Engineer: The target is the HicB family protein from Adineta steineri.

Target sequence: MSFLNNRDISKISLKDNKYHIPFIYNTDEDGYYYGCYRDRFFDIRGCVQGETPEELLKQCYESFTLCMEGQKQVPFNVNDLENVVIFDIIECKTEEEEDLASDMEKAGKGFEEIIEALNR

Starting binder: SISEMLRLFKKLAKKAGNKSDRQAVTRAFLFVSNGDDGKLAALMKKLNARERELAEDIMEDMAQ

Structure prediction before any mutation:
Amino acid sequence: MSFLNNRDISKISLKDNKYHIPFIYNTDEDGYYYGCYRDRFFDIRGCVQGETPEELLKQCYESFTLCMEGQKQVPFNVNDLENVVIFDIIECKTEEEEDLASDMEKAGKGFEEIIEALNR
Amino acid sequence: SISEMLRLFKKLAKKAGNKSDRQAVTRAFLFVSNGDDGKLAALMKKLNARERELAEDIMEDMAQ
């Protein structure tokens, strides 16, 4: 795609023509969902909360949009992020699972590998 | 790490007493977490006075 033609984009990794960001979340005893994502290519971090998984995901896109609007070079149409960006959903039930998923993400492990580890 | 951010964020968000304060904490935490001059300019335009105050408090807490 033409928006991927600058040198920063040559290092971007796509799956099904979309940019994937790992997103780790948990449900707390108060009934709220809490989650955080880290995108290492653009060096963006976001933490969000919501009453439903759908609200949580909407908050992810809104927060990422804000961070992208601050970038000097924007390879995405920030008004259409839902069509180009996917948050890879990693549900964790314990702090141990959160730490495992977080450690694997930091080590560069892929989404499927992380999910497999959590299911064991 | 993501897990460390998540635990800190949960603590801060759970202290908020209403939806408006939770949103303020969320936006303030976003600002502090991304502490980059370029991102700061855009985020500063979107923060209200309450959110900026929270961001300063979060930064002080994290600096200790």

Analyst: Every structure and binding effect discussed here is inferred by computation, not measured.

Engineer: The first trial swaps the binder's I2->A, in helix 1. What happens?

Analyst: Predicted binding stays level, so the starting design remains the baseline. Isoleucine rests against the target's I24, C36, R38 and E105, while alanine keeps only the backbone hydrogen bond to target S102. Binder M5 and L6 pick up packing, which may compensate.

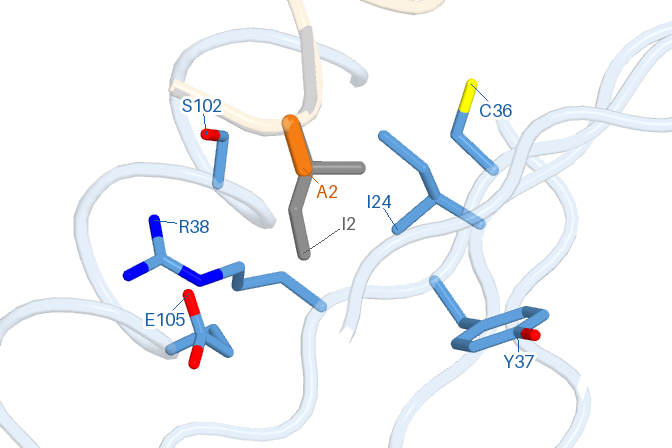
I2->A, with the old side chain gray, the new one orange, and target residues including I24, C36, R38 and E105 blue. In every panel, a dashed line is a polar contact in that particular model; the discussion ignores those that don't recur across predictions.

Engineer: What about F29->R, in helix 2?

Analyst: It is predicted to diminish binding sharply. Phenylalanine lies against the target's C47, and with arginine no reliable binding arrangement emerges. A charged group probably suits that nonpolar contact poorly.

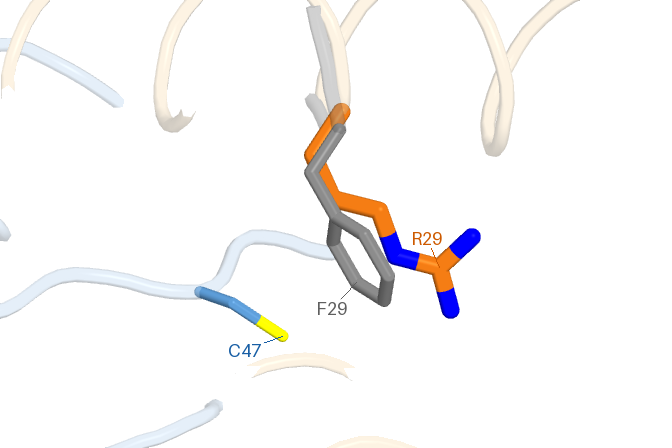
F29->R beside target C47.

Engineer: And L6->I/A42->T, in helices 1 and 3?

Analyst: There is no appreciable change in predicted binding, and neither is kept. Isoleucine trades the target's Y34 for I24 while holding G35, C36 and E98, so this patch seems to accept either hydrophobic shape. Threonine settles against target G70, which alanine only grazes.

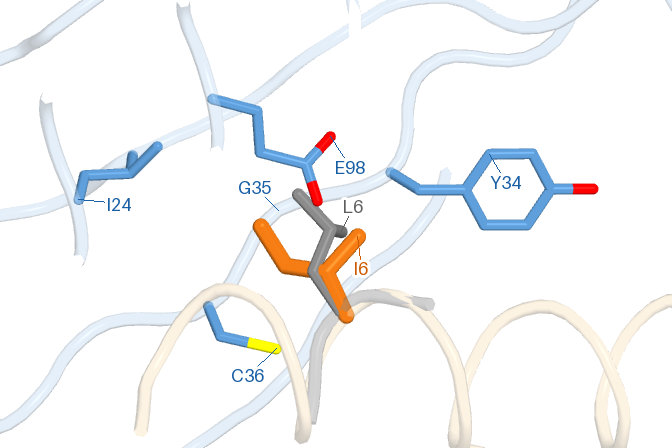
L6->I with target I24, Y34, G35, C36 and E98.

Engineer: How does R22->V fare, in helix 2?

Analyst: Modelled binding holds steady, as does the baseline. Arginine forms a salt bridge with the target's D30 and hydrogen bonds with its Y34 and Q49. Valine merely touches Q49, suggesting those polar links add little overall.

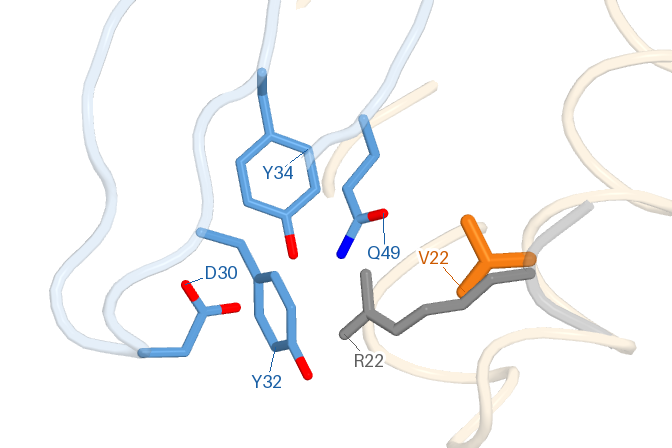
R22->V with target D30, Y32, Y34 and Q49.

Engineer: Next is L30->E, on the same helix.

Analyst: That is predicted to diminish binding. Leucine covers the target's S63, L66 and C67. Glutamate gains a hydrogen bond to S63 but loses L66, and probably pays for bringing a charge onto a largely hydrophobic patch.

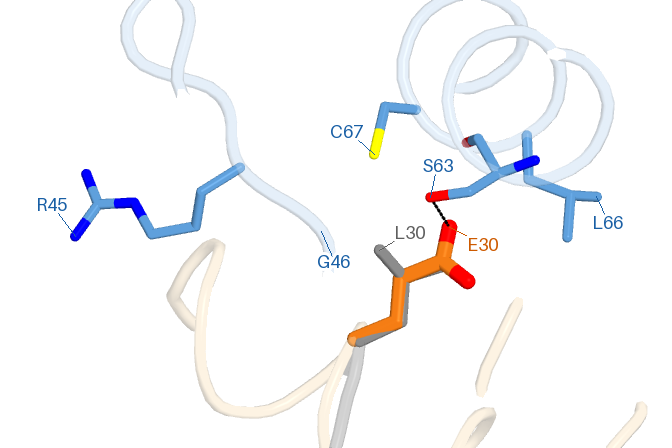
L30->E with target S63, L66 and C67.

Engineer: What does D21->E do, also in helix 2?

Analyst: It is predicted to boost binding, and becomes the baseline. Neither residue touches the target steadily, so the effect looks indirect. Binder K10 gains a salt bridge to target E98 and binder T26 meets target V48, though other contacts disappear. Glutamate's greater preference for helices may help.

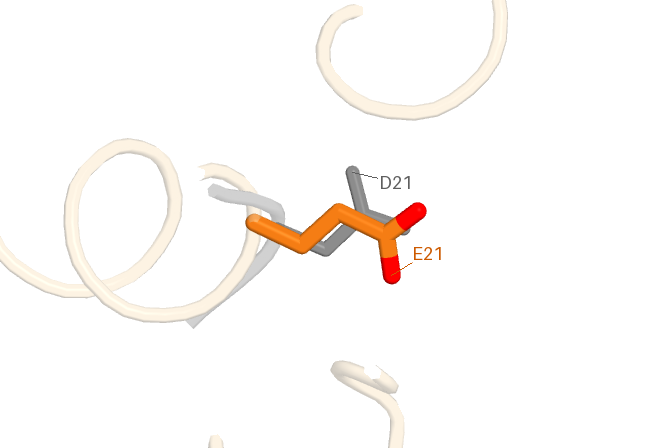
D21->E, with no target residue close enough to draw.

Engineer: Now I2->T/M5->I/K14->Y/F29->V, across helices 1 and 2.

Analyst: Together they are predicted to diminish binding greatly. All the new side chains make only glancing contact. Packing fades on the target's I24, R38, R45 and C47, and tyrosine cannot replace lysine's salt bridge to target D28. No single swap can be blamed.

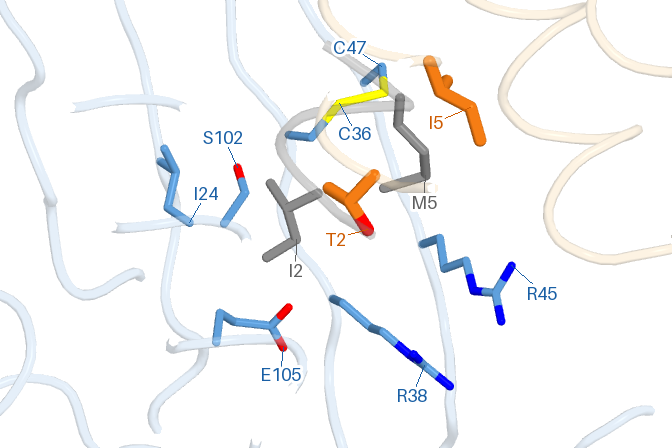
I2->T/M5->I with target I24, C36, R38, R45 and C47.

Engineer: How about K39->Y, in helix 3?

Analyst: The prediction is diminished binding. Lysine hydrogen-bonds to the backbone of the target's E69, whereas tyrosine lies against its F3, I44 and Q71. The contacts gained with D21->E also vanish, so accommodating the ring may shift the binder.

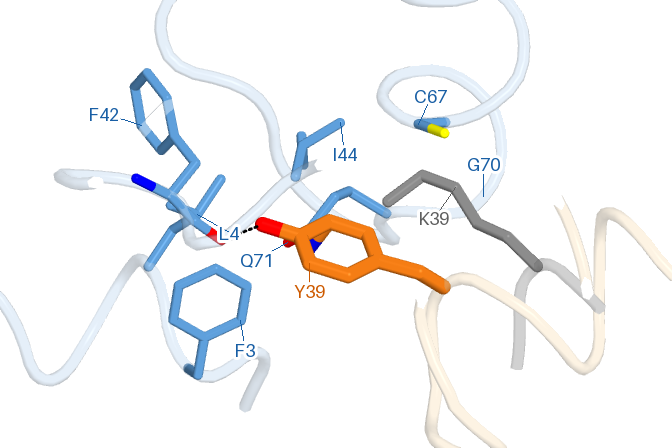
K39->Y with target F3, I44 and Q71, the old binder laid onto the new pose.

Engineer: And I2->Y/M5->K/F9->M/F31->D?

Analyst: This set is predicted to diminish binding severely, leaving no dependable model of the complex. Lysine replaces a methionine next to the target's positive R45, aspartate replaces a ring on its L66, and the ring against its Y34 and C47 goes too. Any of these, or the bulky tyrosine, could contribute.

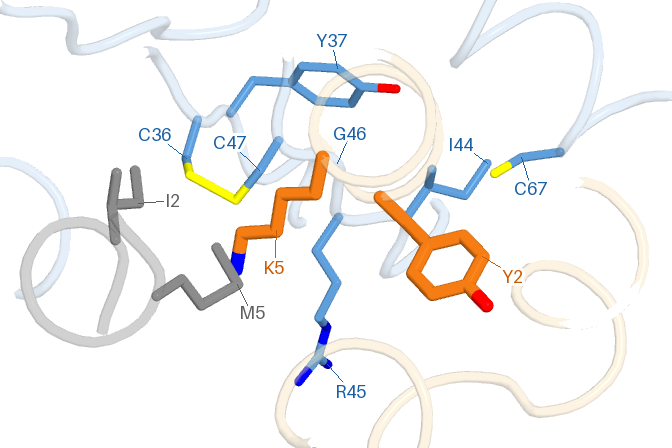
I2->Y/M5->K laid onto the earlier design's pose, with target C36, Y37, R45 and C47.

Engineer: What comes of S33->A, in helix 2?

Analyst: Binding is predicted to be much the same, and serine stays. It rests on the target's R45, which alanine just brushes, so the hydroxyl seems dispensable.

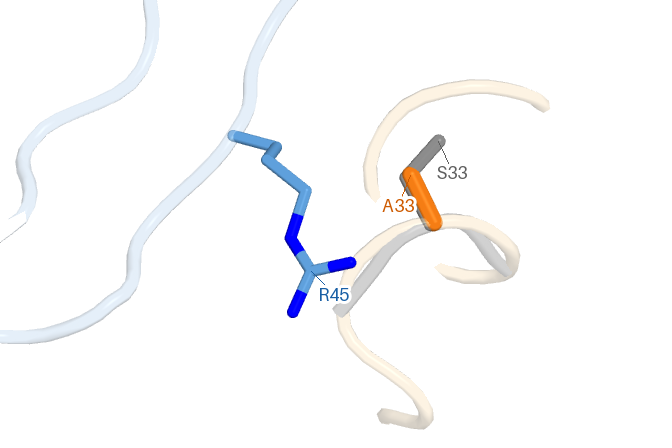
S33->A beside target R45.

Engineer: Then S3->E/F9->I/K10->E/F29->V.

Analyst: These are predicted to diminish binding steeply. Binder E3 gives up serine's hydrogen bonds and sits near the target's D99 and D103. Binder E10 loses lysine's salt bridges and faces the target's E95 and E98. Repulsion is a plausible cause, though both phenylalanines shrink as well, and position 9 loses target V48.

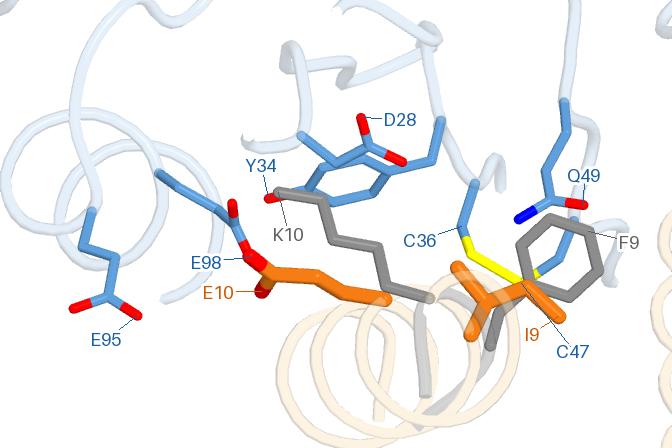
F9->I/K10->E with target D28, Y34, C47, E95 and E98.

Engineer: What about R7->H, in helix 1?

Analyst: Predicted binding is essentially unchanged, so arginine remains. Its salt bridges to the target's E98 and D99 become hydrogen bonds from histidine, which apparently serve about as well.

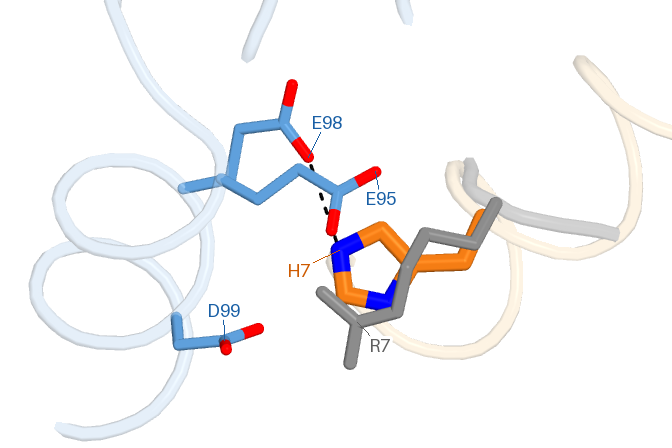
R7->H with target E95, E98 and D99.

Engineer: Next, I2->M/M5->D/K39->R/M59->I.

Analyst: The combination is predicted to boost binding, and all its swaps enter the baseline. Flexible methionine at position 2 leaves the target's C36 but reaches its P22 and Y37. Aspartate adds a salt bridge to target R45, and arginine bonds to the backbone of target L66 instead of E69. Position 59, in helix 4, has no lasting target contact. The credit cannot be divided from this trial.

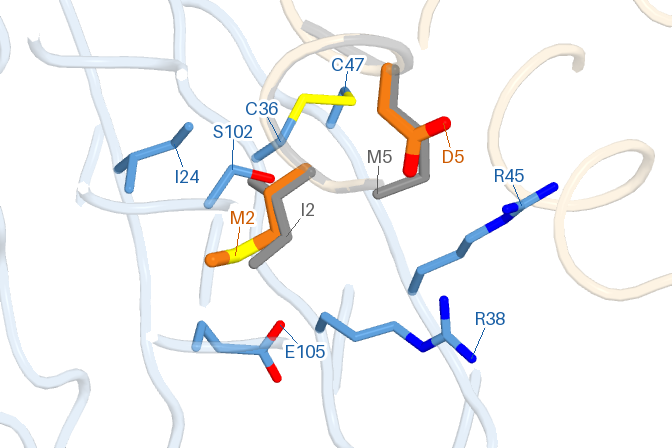
I2->M/M5->D with target I24, C36, R38, R45 and E105.

Engineer: How does M2->L/D5->I/A24->I/L30->Q compare?

Analyst: It is predicted to diminish binding. Leucine misses the target's P22, position 5 loses its salt bridge, and position 24 stays clear of the target. Glutamine leaves the target's L66 and C67 to hydrogen-bond with S63. That echoes L30->E, though it isn't isolated here.

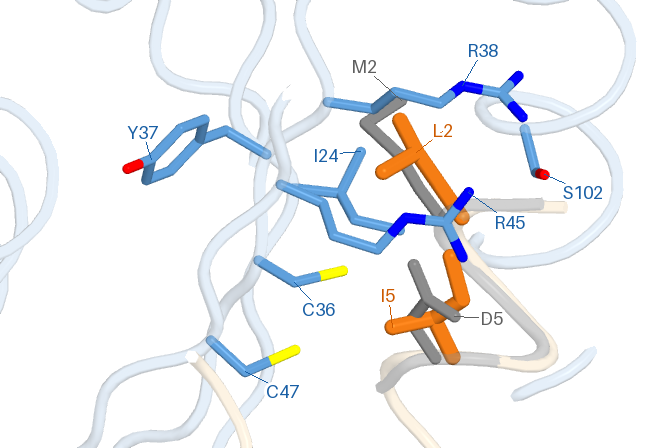
M2->L/D5->I with target I24, C36, Y37, R38 and R45.

Engineer: And D5->S alone?

Analyst: Modelled binding hardly moves, and aspartate is retained. Serine only skims the target's C36 and C47, without the salt bridge to its R45. That bridge therefore seems unlikely to explain the earlier gain by itself.

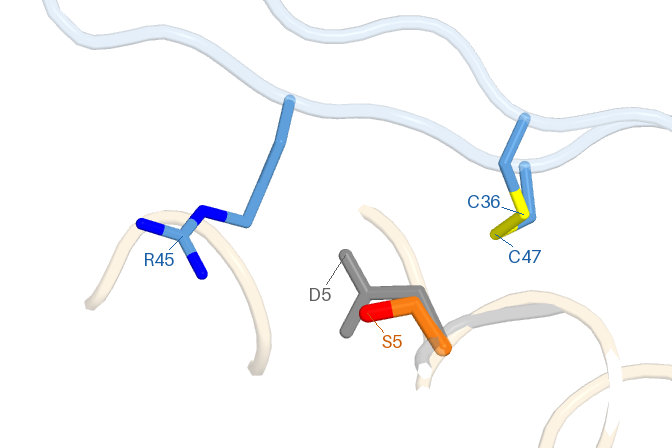
D5->S with target C36, R45 and C47.

Engineer: What happens with S33->A/I58->V?

Analyst: A boost in binding is predicted, making this the baseline. Alanine lies against the target's R45 as serine does, and position 58, in helix 4, has no steady target contact either way. The contacts don't explain the gain. S33->A alone is neutral on an earlier baseline, but I58->V is never tried separately.

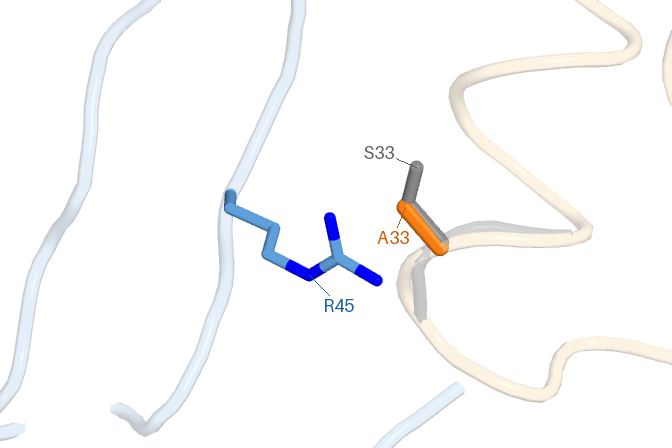
S33->A next to target R45.

Engineer: Now F9->M/R39->K.

Analyst: The pair is predicted to diminish binding. Phenylalanine spans the target's Y34, C47, V48 and Q49, while methionine reaches only C47. Lysine returns to the backbone of target E69. Losing the ring's broad coverage is a likely cost, although either swap could matter.

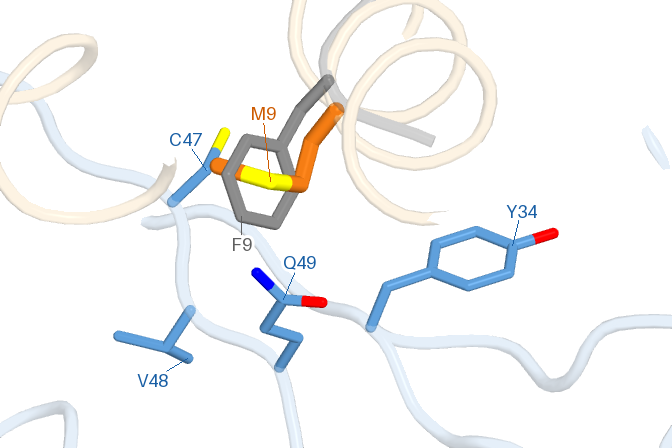
F9->M with target Y34, C47, V48 and Q49.

Engineer: And S3->T/F9->M/K14->R/A33->G?

Analyst: Here the swaps are predicted to diminish binding substantially. Threonine loses serine's hydrogen bonds to the target's D99 and S102, and methionine again covers less than the ring. Arginine pairs with target D30 instead of D28 and E29. Glycine scarcely meets target R45 and may loosen helix 2.

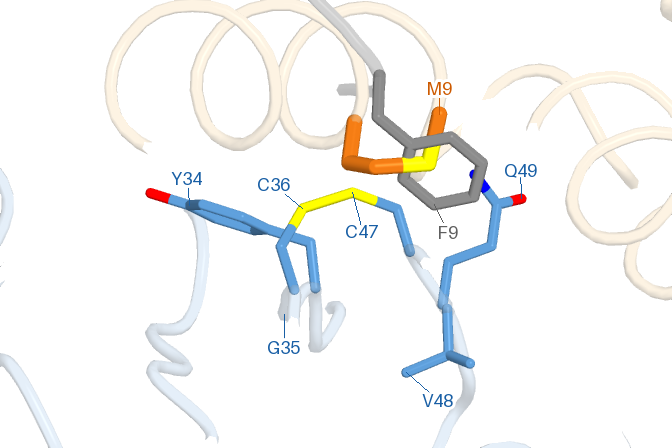
F9->M with target Y34, C36, C47, V48 and Q49.

Engineer: What about S3->H/Q23->H/T26->L/N34->V?

Analyst: They are predicted to diminish binding by a wide margin. Histidine at position 3 hydrogen-bonds to the target's E98 instead of D99, and position 23 loses its faint contacts. Leucine keeps target V48 but drops threonine's hydrogen bond to Q49. Valine loses asparagine's links to the target's M1, S2 and R45 backbone. The lost polar pairings may add up.

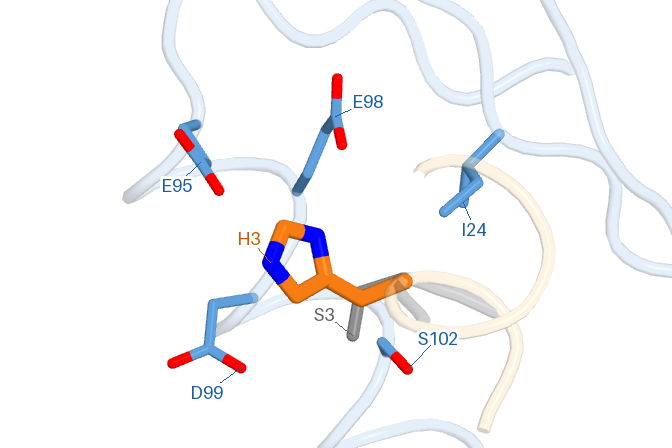
S3->H with target E95, E98, D99 and S102.

Engineer: Which design is best overall?

Analyst: The baseline set by S33->A/I58->V, which is predicted to bind far better than the start. It carries I2->M/M5->D/D21->E/S33->A/K39->R/I58->V/M59->I, and its interface is modelled with confidence.

Its sequence is: SMSEDLRLFKKLAKKAGNKSERQAVTRAFLFVANGDDGRLAALMKKLNARERELAEDVIEDMAQ

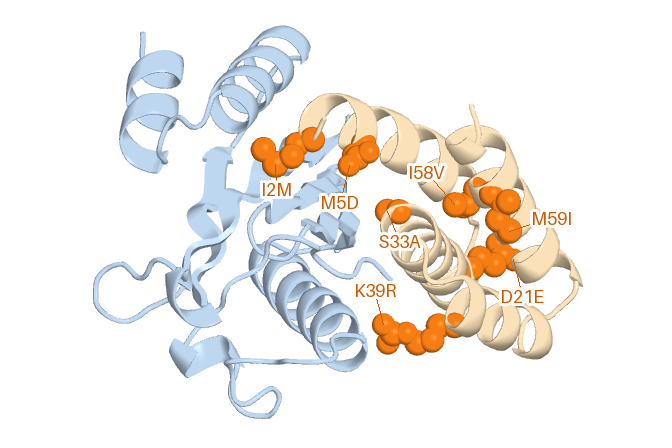
The whole final complex, with the target pale blue, the binder pale orange, and side chains that differ from the start as orange spheres.

Engineer: So what does this target want from a binder?

Analyst: The predictions favor hydrophobic side chains from helices 1 and 2: leucine or isoleucine at binder position 6, phenylalanines at 9 and 29 around the target's C47, and leucine at 30 on its L66 and C67. The evidence against charge is clearest at 29 and 30, while that for the ring at 9 comes from combined swaps.

Toward the target's acidic D28, E29, E95, E98 and D99, they favor hydrogen-bond donors and positive charge: serine at binder position 3, arginine or histidine at 7, and lysines at 10 and 14. Binder T26 and N34 supply further hydrogen bonds, although only combined swaps test them. Positions 2, 5, 22 and 33 tolerate some smaller residues, and positions away from the target, such as 21, can still matter.

The predictions argue against acids facing the target's acidic patches, tyrosine at binder position 39, and trading hydrophobic cover at 30 for a hydrogen bond.